Side-chain swaps in a nanobody designed against a rhodanese domain-containing protein

Target, a rhodanese domain-containing protein (possibly one domain of it) from unclassified Candidatus Melainabacteria: MPEDLISKEEAVRKITSGDDVYIIDARSEEIYTEDSDQIMGAIHLPETIAHEVYMRLPKDKEYLIYTSKGKENESKRIADFFRKQGFTAYAINGGYEEWRDSALPIEPINASGTPLL

Starting nanobody: QVKLEESGGGLVQAGGSLRLSCAASERPSGLKTWAWFRQAPGAEREFVAVIDWAIDIAYYADSVKGRFTISRDNAKVTVYLQMNNLKREDTAVYFCAVTKLNGFPTRESVYQYWGQGTQVTVSS

The predicted pose of the binder on its target:
């Protein structure tokens, strides 16, 4: 596995071993809201926002970054950007869809109640 | 049920400042991300600013960057929007919104709890 890539199995191991990790959902706003689900506990941080806020992110975390299946170039690019800034970062191979299809933990994105009043 | 209460709106001259507040009625552990949206007359509601509570990091719409600051007060379970150098185009009803998800979502469909809104009117 390339240095900037981890398997979903390695990602699960990091999450469950007590490692101090942030899971980053880097899908675009459009895909994020259309897909309705995310990896449990993920932080939604699209690439454009990441480039604006990275200086304030904690550096004592491991950053596990995912996008959609077939868009691993995007998550690898974001992980590479983070590593160049001094973060520990990896792209999760197979994206959100392989995670979901492996029955790994997910949670809903869209509010079940639409905005009221 | 979480209830959000906005305050601090009003009438202000262009170039002036206002500070909006959004307080939660209770402190459920799931209030992770707080945002301000606004709606001008005849327009769709638009994103203004978002803050991830735990990491205390903010992100802004381009139209307000450098003029607006979102911040939080952990003890009061309150989020603020400091609005400086106000322009006529900032005239809108401002809504506070909260989601149990982490991060920087900018679309309103992600937000579960909404305040009633507070009017901000910027005169020439």
């Amino acid at each position: 596995m390339p240095e900037d890539l981890i398997s979903k199995e390695e990602a699960v191991r990091k999450i469950t071993s007590g490692d101090d990790v942030y899971i980053i959902d880097a899908r675009s706003e459009e895909i994020y809201t259309e897909d309705s689900d995310q990896i449990m506990g993920a932080i939604h941080l699209p690439e454009t926002i990441a480039h604006e806020v990275y200086m304030r992110l904690p550096k004592d975390k491991e950053y596990l970054i995912y996008t959609s299946k077939g868009k691993e170039n995007e998550s690898k690019r974001i992980a590479d950007f983070f590593r160049k800034q001094g973060f520990t970062a990896y792209a999760i191979n197979g994206g959100y869809e392989e995670w979901r299809d492996s029955a790994l933990p997910i949670e809903p994105i869209n509010a079940s109640g639409t905005p009221l009043l | 049920q979480v209830k959000l209460e906005e305050s601090g709106g009003g009438l202000v001259q262009a170039g002036g400042s206002l500070r909006l507040s959004c307080a939660a009625s209770e402190r459920p552990s799931g209030l992770k991300t707080w945002a301000w949206f606004r709606q001008a007359p005849g327009a769709e509601r638009e994103f203004v600013a978002v803050i991830d509570w735990a990491i205390d990091i903010a992100y802004y719409a381009d139209s307000v960057k450098g003029r607006f600051t979102i911040s939080r007060d952990n003890a009061k379970v309150t989020v603020y929007l400091q609005m400086n150098n106000l322009k006529r185009e900032d005239t809108a009803v401002y809504f506070c919104a909260v989601t149990k998800l982490n991060g920087f979502p900018t679309r309103e469909s992600v937000y579960q709890y909404w305040g009633q809104g507070t009017q901000v009117t910027v005169s020439s």

The site spanned helices, loops and strands of the target. The binder's CDR2 loop lay against target Tyr22 and the stretch from Ile49 to Leu57. Its CDR3 loop paired backbone to backbone with target His44 and reached both the Glu29 to Thr33 helix and the loop around Ile109. Residues are numbered sequentially along each chain, without an antibody scheme.

All structures and effects described here were predicted by a model, and none was checked by experiment. Each round made one or two swaps in the incumbent, the best design so far, and was judged against it.

Round 1 swapped binder Leu101 to Trp and Asn102 to Trp in CDR3. The leucine had rested on target Ile109, while the asparagine lay against target Ile43 and shared a backbone hydrogen bond with His44. The variant ranked far lower and was dropped. The model could not place it reliably. Two bulky indole rings may have crowded the interface, but their effects could not be separated.

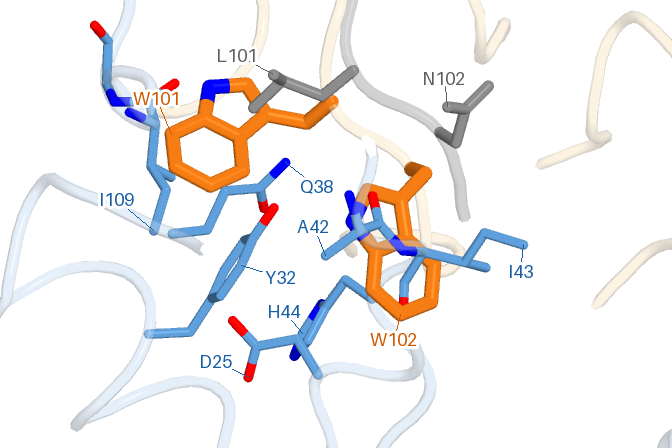
Binder Leu101 to Trp and Asn102 to Trp, laid onto the earlier pose, with old side chains gray, new ones orange and target residues, including Ile43, His44 and Ile109, blue. Each close-up shows one of several predicted models, with close polar atoms joined by dashes; the text counts only contacts that most of the models share.

Round 2 changed only binder Leu101 to Gln, at the contact with target Ile109. The predicted effect was strongly negative, and no dependable pose emerged. Glutamine is close to leucine in size but polar, which suggested that this spot needed a hydrophobic partner.

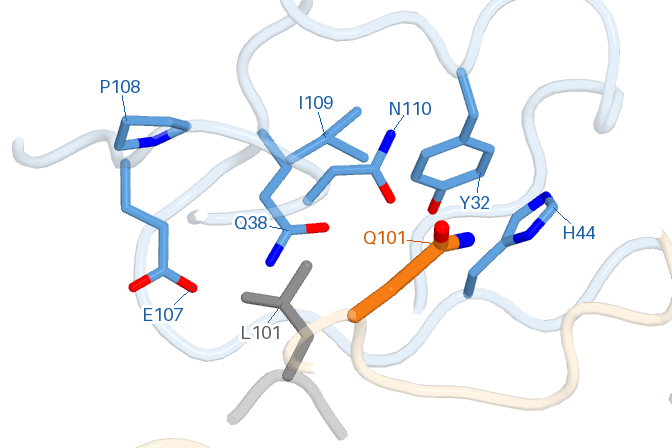
Binder Leu101 to Gln, with target Tyr32, Gln38 and Ile109.

In round 3, the swap was binder Val110 to Arg, at another CDR3 position touching target Ile109. By the model, this design was less likely to bind. The arginine lay against target Tyr32 and hydrogen-bonded to His44, but these contacts perhaps did not repay the cost of confining a long, charged side chain.

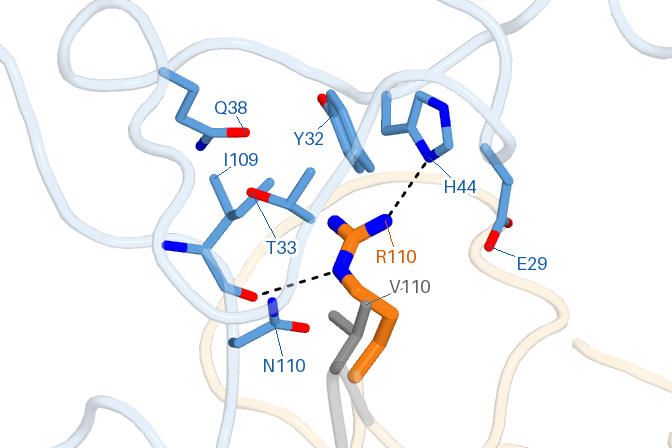
Binder Val110 to Arg, with target Tyr32, His44 and Ile109.

Round 4 combined binder Ile57 to Leu in CDR2 with Val110 to Ile. Ile57 had nestled among target Val53, Arg56 and Leu57, and the valine had touched target Ile109. The pair was predicted to be very harmful. The pose shifted, leaving the new leucine against target Arg56 alone and the new isoleucine against target Met40. Both swaps preserved hydrophobicity, so shape probably mattered at one or both positions.

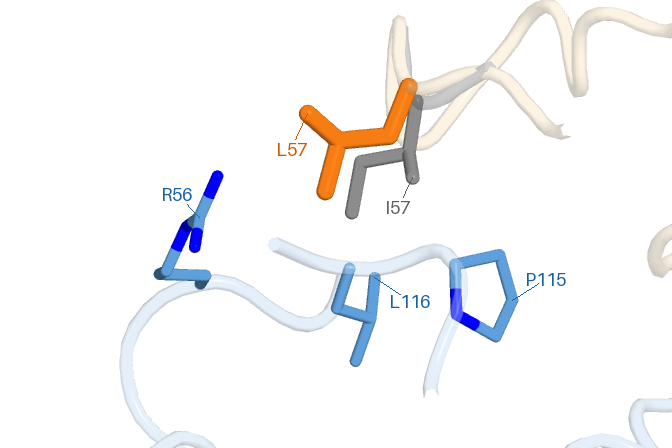
Binder Ile57 to Leu, with the old binder laid onto the new pose, beside target Arg56, Pro115 and Leu116.

Round 5 took binder Pro105 to Ser in CDR3, where the proline had only grazed target Glu29, Tyr32 and His44. The variant ranked higher and replaced the starting design as the incumbent. Ser105 hydrogen-bonded to target His44. Elsewhere, binder Tyr59 gained contact with target Val53, and binder Gln112 formed a backbone hydrogen bond with target Thr114. A small hydroxyl likely suited these polar surroundings, and removing the proline ring may have let the loop settle.

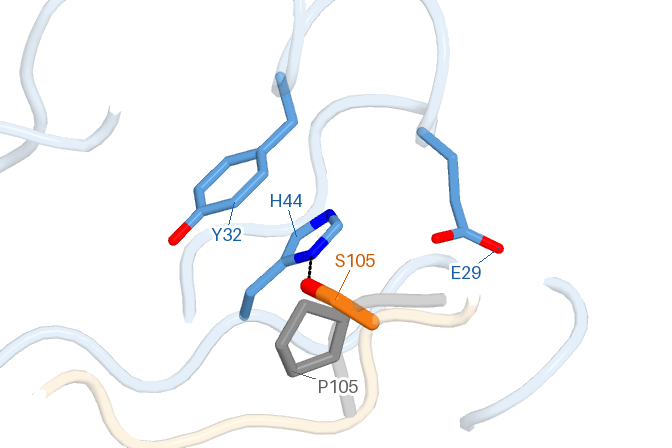
Binder Pro105 to Ser, with target Glu29, Tyr32 and His44.

Round 6 swapped binder Ser109 to Asp. This CDR3 serine had begun with hydrogen bonds to target Asn110 and Ala111, but in the incumbent it merely brushed them and Thr33. The model found the variant far less likely to bind and gave it no reliable placement. The added negative charge may have been repelled by the target's acidic helix, which carries Glu29 and Glu30.

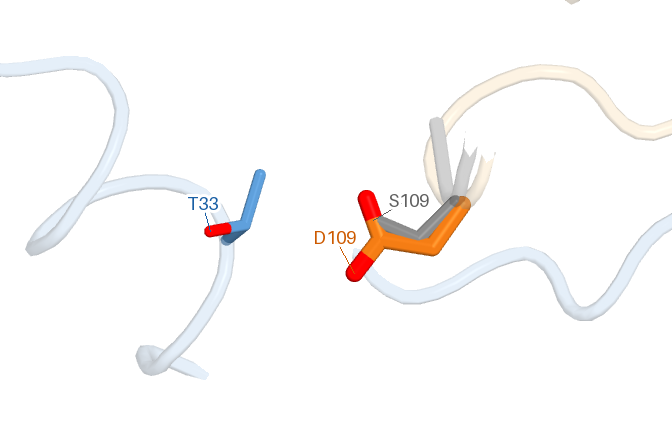
Binder Ser109 to Asp, laid onto the earlier pose, beside target Thr33.

Round 7 paired binder Ala58 to Thr in CDR2 with Leu101 to Pro. The alanine's backbone had hydrogen-bonded to target Arg56, and the leucine still rested on target Ile109. Together the swaps had a negative predicted effect. Thr58 kept the backbone bond and added a side-chain bond to target Arg56, whereas Pro101 only skimmed the surface. Binder Ser105 also switched its hydrogen bond from target His44 to Glu29. Lost hydrophobic contact at position 101 would fit round 2, although neither swap was isolated.

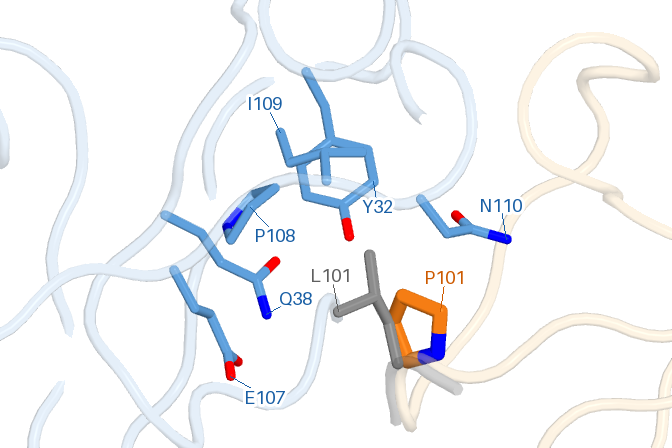
Binder Leu101 to Pro, with target Tyr32, Gln38, Ile109 and Asn110.

Round 8 tried binder Ser109 to Thr, at the light contact with target Thr33, Asn110 and Ala111. The swap was predicted to be harmless but brought no gain, so it was not kept. Threonine likewise made little contact, and a similar neutral side chain was apparently tolerated. Binder Ser105 again traded target His44 for Glu29, and binder Gln112 lost its backbone bond.

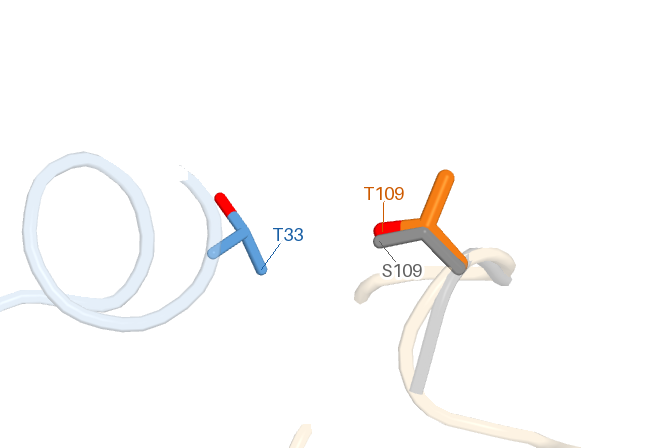
Binder Ser109 to Thr, beside target Thr33.

Round 9 made the binder swaps Asn102 to Phe and Val110 to Arg. The asparagine had contacted target Ile43 and the His44 backbone, and the valine by now leaned on target Tyr32. This design ranked far lower, with no trustworthy pose. Arg110 had already been unfavorable alone, and the aromatic ring may have added a clash, though the earlier test used a different incumbent.

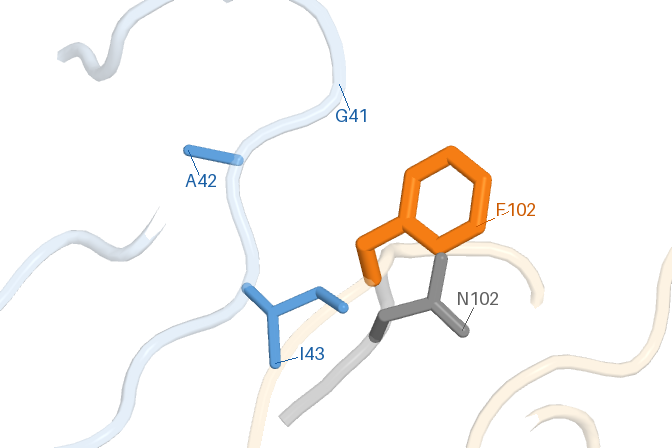
Binder Asn102 to Phe, with target Gly41, Ala42 and Ile43.

Round 10 changed binder Thr106 to Val in CDR3. The threonine had pressed against target Glu29 and hydrogen-bonded to it through both backbone and side chain. The swap was predicted to be harmful. Valine retained only the backbone bond, and binder Gln112 lost its bond to target Thr114. Because valine has nearly the shape of threonine, the missing hydroxyl was the likely cause.

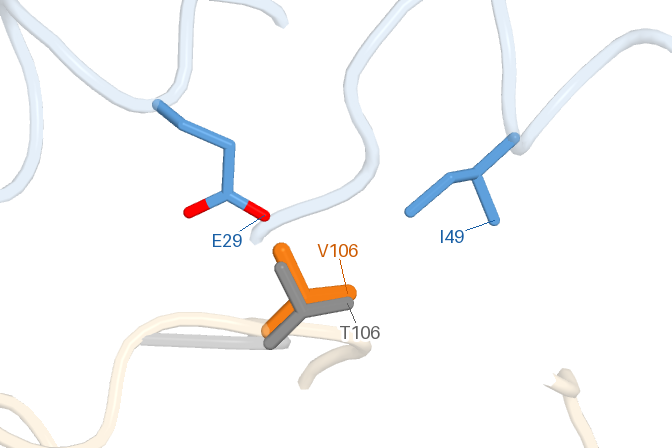
Binder Thr106 to Val, with target Glu29 and Ile49.

Round 11 joined binder Ser109 to Lys with Gln112 to Asn, both in CDR3. The serine had lightly touched target Thr33, Asn110 and Ala111, and the glutamine's backbone had bonded to target Thr114. The predicted effect was positive, and both swaps were carried forward. Lys109 brushed the same residues as the serine, and Asn112 only grazed target Asn110 and Gly113, so the contacts did not explain the gain. Attraction to the acidic target would fit the results for Asp and Thr at position 109, but the lysine was never tested alone.

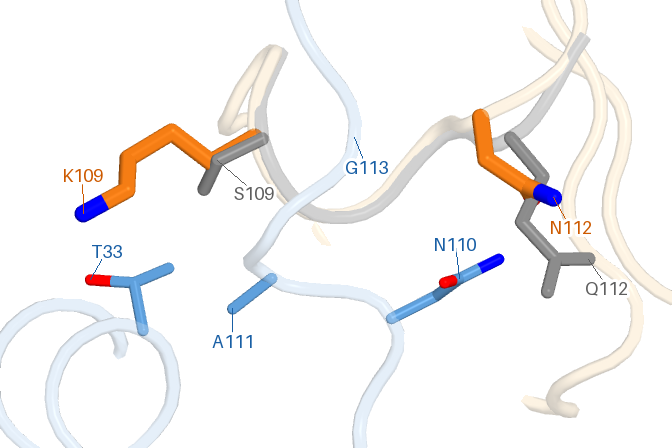
Binder Ser109 to Lys and Gln112 to Asn, with target Thr33, Asn110, Ala111 and Gly113.

In round 12, binder Thr106 to Ala altered the residue that still held target Glu29 through packing and hydrogen bonds. By the model, the result was much less likely to bind, and its position on the target was uncertain. Alanine lacks both the hydroxyl and the branched shape that valine had preserved, so both features probably contributed.

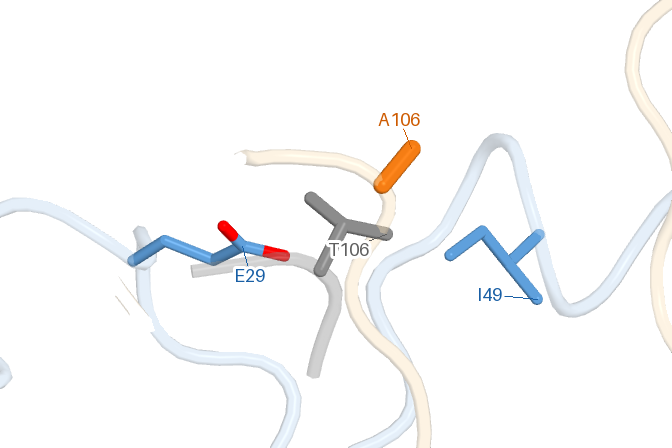
Binder Thr106 to Ala, with target Glu29 and Ile49.

Round 13 swapped binder Leu101 to Ile and Ser105 to Trp, whose target partners had been Ile109 and His44, respectively. The variant ranked lower. Ile101 kept its partner, while Trp105 spread across target Glu29, His44 and Ile109 without the serine's hydrogen bond. Binder Ile55, Thr106 and Arg107 lost their respective packing against target Ile43, Glu29 and Thr33. The large ring may have displaced its neighbors, although the isoleucine could also have been responsible.

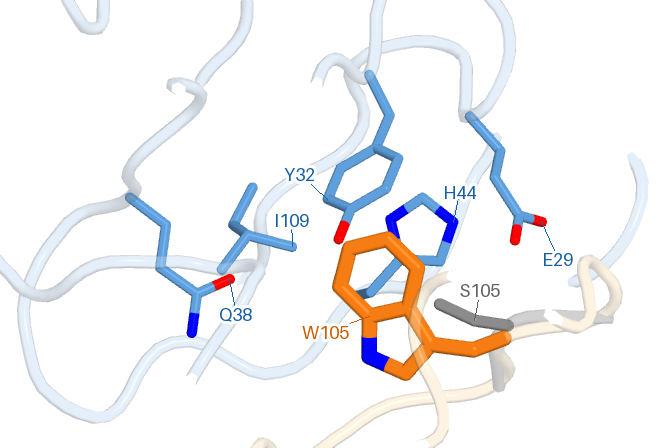
Binder Ser105 to Trp, with target Glu29, His44 and Ile109.

Round 14 took binder Tyr59 to Leu in CDR2, where the ring had covered target Ile49, Glu52 and Val53. The predicted effect was negative. Leucine reached only Ile49, and new contacts elsewhere, such as binder Leu101 with target Gln38, did not compensate. A broad aromatic side chain seemed to span this helix face better.

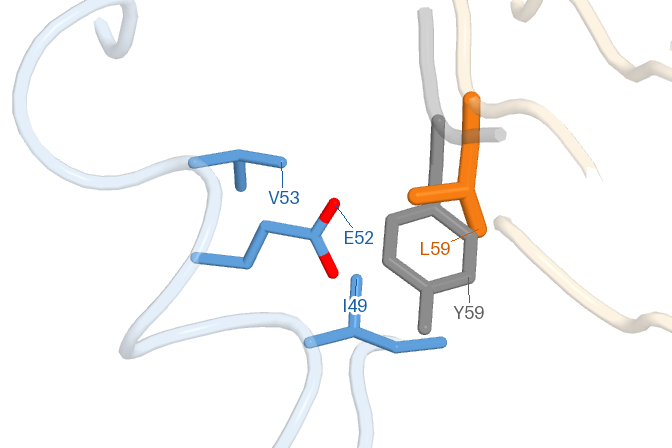
Binder Tyr59 to Leu, with target Ile49, Glu52 and Val53.

Round 15 combined binder Ile55 to Leu in CDR2 with Asn102 to Arg. The isoleucine had touched target Tyr22 and Ile43, and the asparagine had met target Ile43 and the His44 backbone. The pair was predicted to be helpful and entered the incumbent. Leu55 lay against target Tyr22 and Pro58, while Arg102 preserved the asparagine's contacts. A better leucine fit or more positive charge near an acidic target could each have explained the gain.

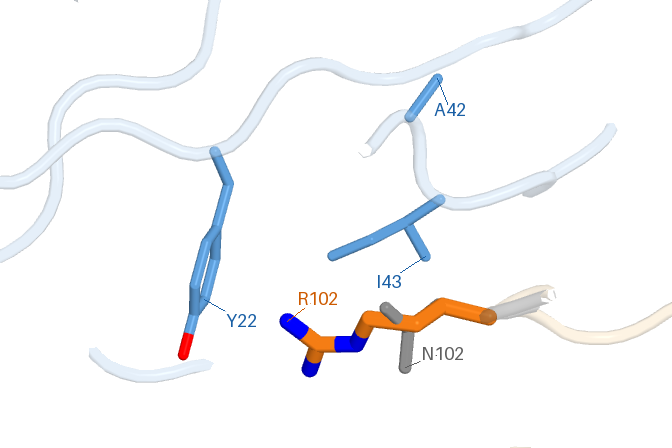
Binder Asn102 to Arg, with target Tyr22, Ala42 and Ile43.

Round 16 changed binder Lys100 to Gly and Arg102 to Ser in CDR3. The lysine had no lasting target contact, and the arginine engaged target Ile43 and His44. The variant ranked about level with the incumbent, which stayed. Ser102 kept the same contacts, binder Tyr113 gained target Leu116, and binder Leu55 lost target Pro58. Position 102 thus appeared to depend more on backbone pairing than on charge, unless the two swaps offset each other.

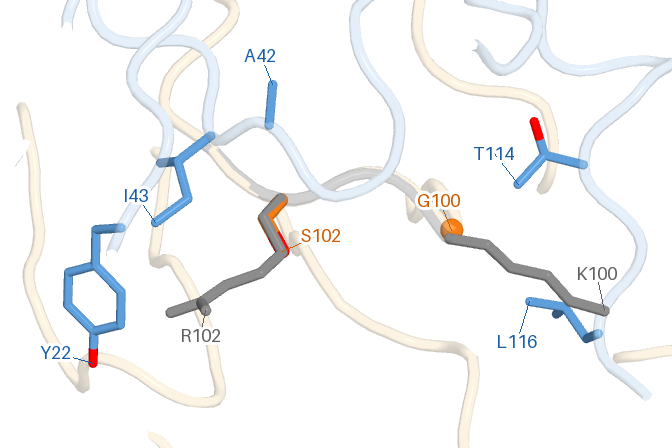
Binder Lys100 to Gly and Arg102 to Ser, with target Tyr22, Ile43 and Leu116.

Round 17 swapped binder Leu55 to Phe and, in CDR3, Arg107 to Asn. The leucine had touched target Tyr22 and Pro58, and the arginine had lain along target Glu29 and Thr33. The predicted effect was neutral, and neither swap was kept. Phe55 additionally reached target Ile43 and Leu57, but Asn107 retained only target Thr33, and binder Thr106 lost its packing against target Glu29. Gains in one patch may have balanced losses in the other.

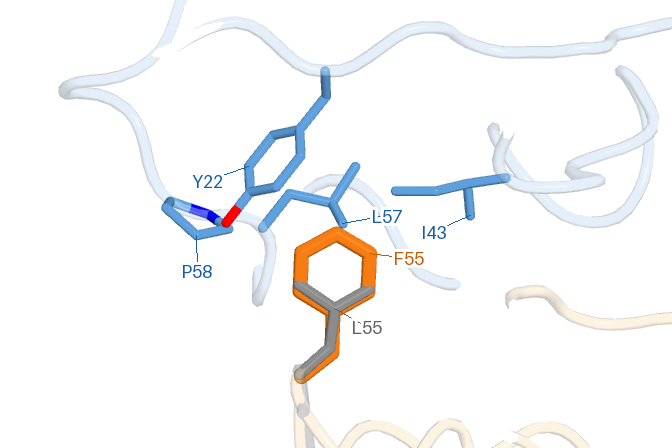
Binder Leu55 to Phe, with target Tyr22, Ile43, Leu57 and Pro58.

The best design overall came from round 15. It carried Ile55 to Leu, Asn102 to Arg, Pro105 to Ser, Ser109 to Lys and Gln112 to Asn. It ranked far higher than the start, and its interface was predicted with confidence.

Final nanobody: QVKLEESGGGLVQAGGSLRLSCAASERPSGLKTWAWFRQAPGAEREFVAVIDWALDIAYYADSVKGRFTISRDNAKVTVYLQMNNLKREDTAVYFCAVTKLRGFSTREKVYNYWGQGTQVTVSS

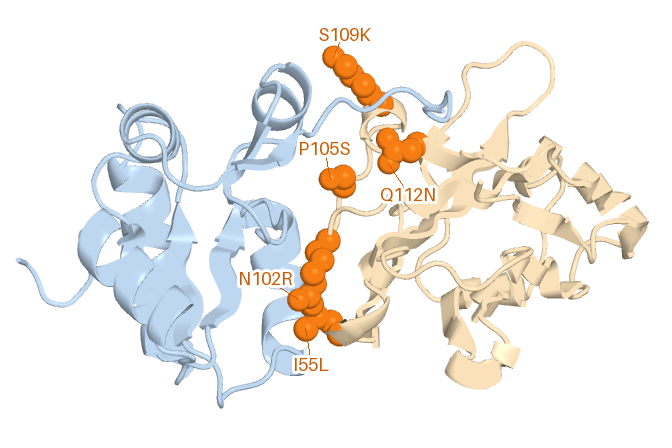
The final complex, with the target pale blue, the binder pale orange and side chains that differ from the start as orange spheres.

The predictions favored a CDR3 that paired with target His44 through the backbones of binder residues 102 and 104, with Phe104 against target Leu45 and Ile49. Around that core, they preferred a small hydroxyl at binder 105 for target His44, threonine at binder 106 for target Glu29, hydrophobic leucine at binder 101 for target Ile109, and compact valine at binder 110 beside target Tyr32. Binder position 102 accepted Asn, Arg or Ser. Position 109 accepted neutral polar or positive side chains, and its lysine hydrogen-bonded to the backbone of target Thr33 in the final model.

In CDR2, the predictions favored a hydrophobic residue at binder 55 against target Tyr22, isoleucine at binder 57 among target Val53, Arg56 and Leu57, and tyrosine at binder 59 over target Ile49 and Glu52. Binder Lys65 formed a salt bridge with that glutamate but was never varied. The clearest binder swaps to avoid were Gln at 101, Asp at 109, Arg at 110, Leu at 59 and those removing the hydroxyl at 106. Aromatic residues at 102 or 105 also looked unfavorable, although they were tried only alongside other swaps.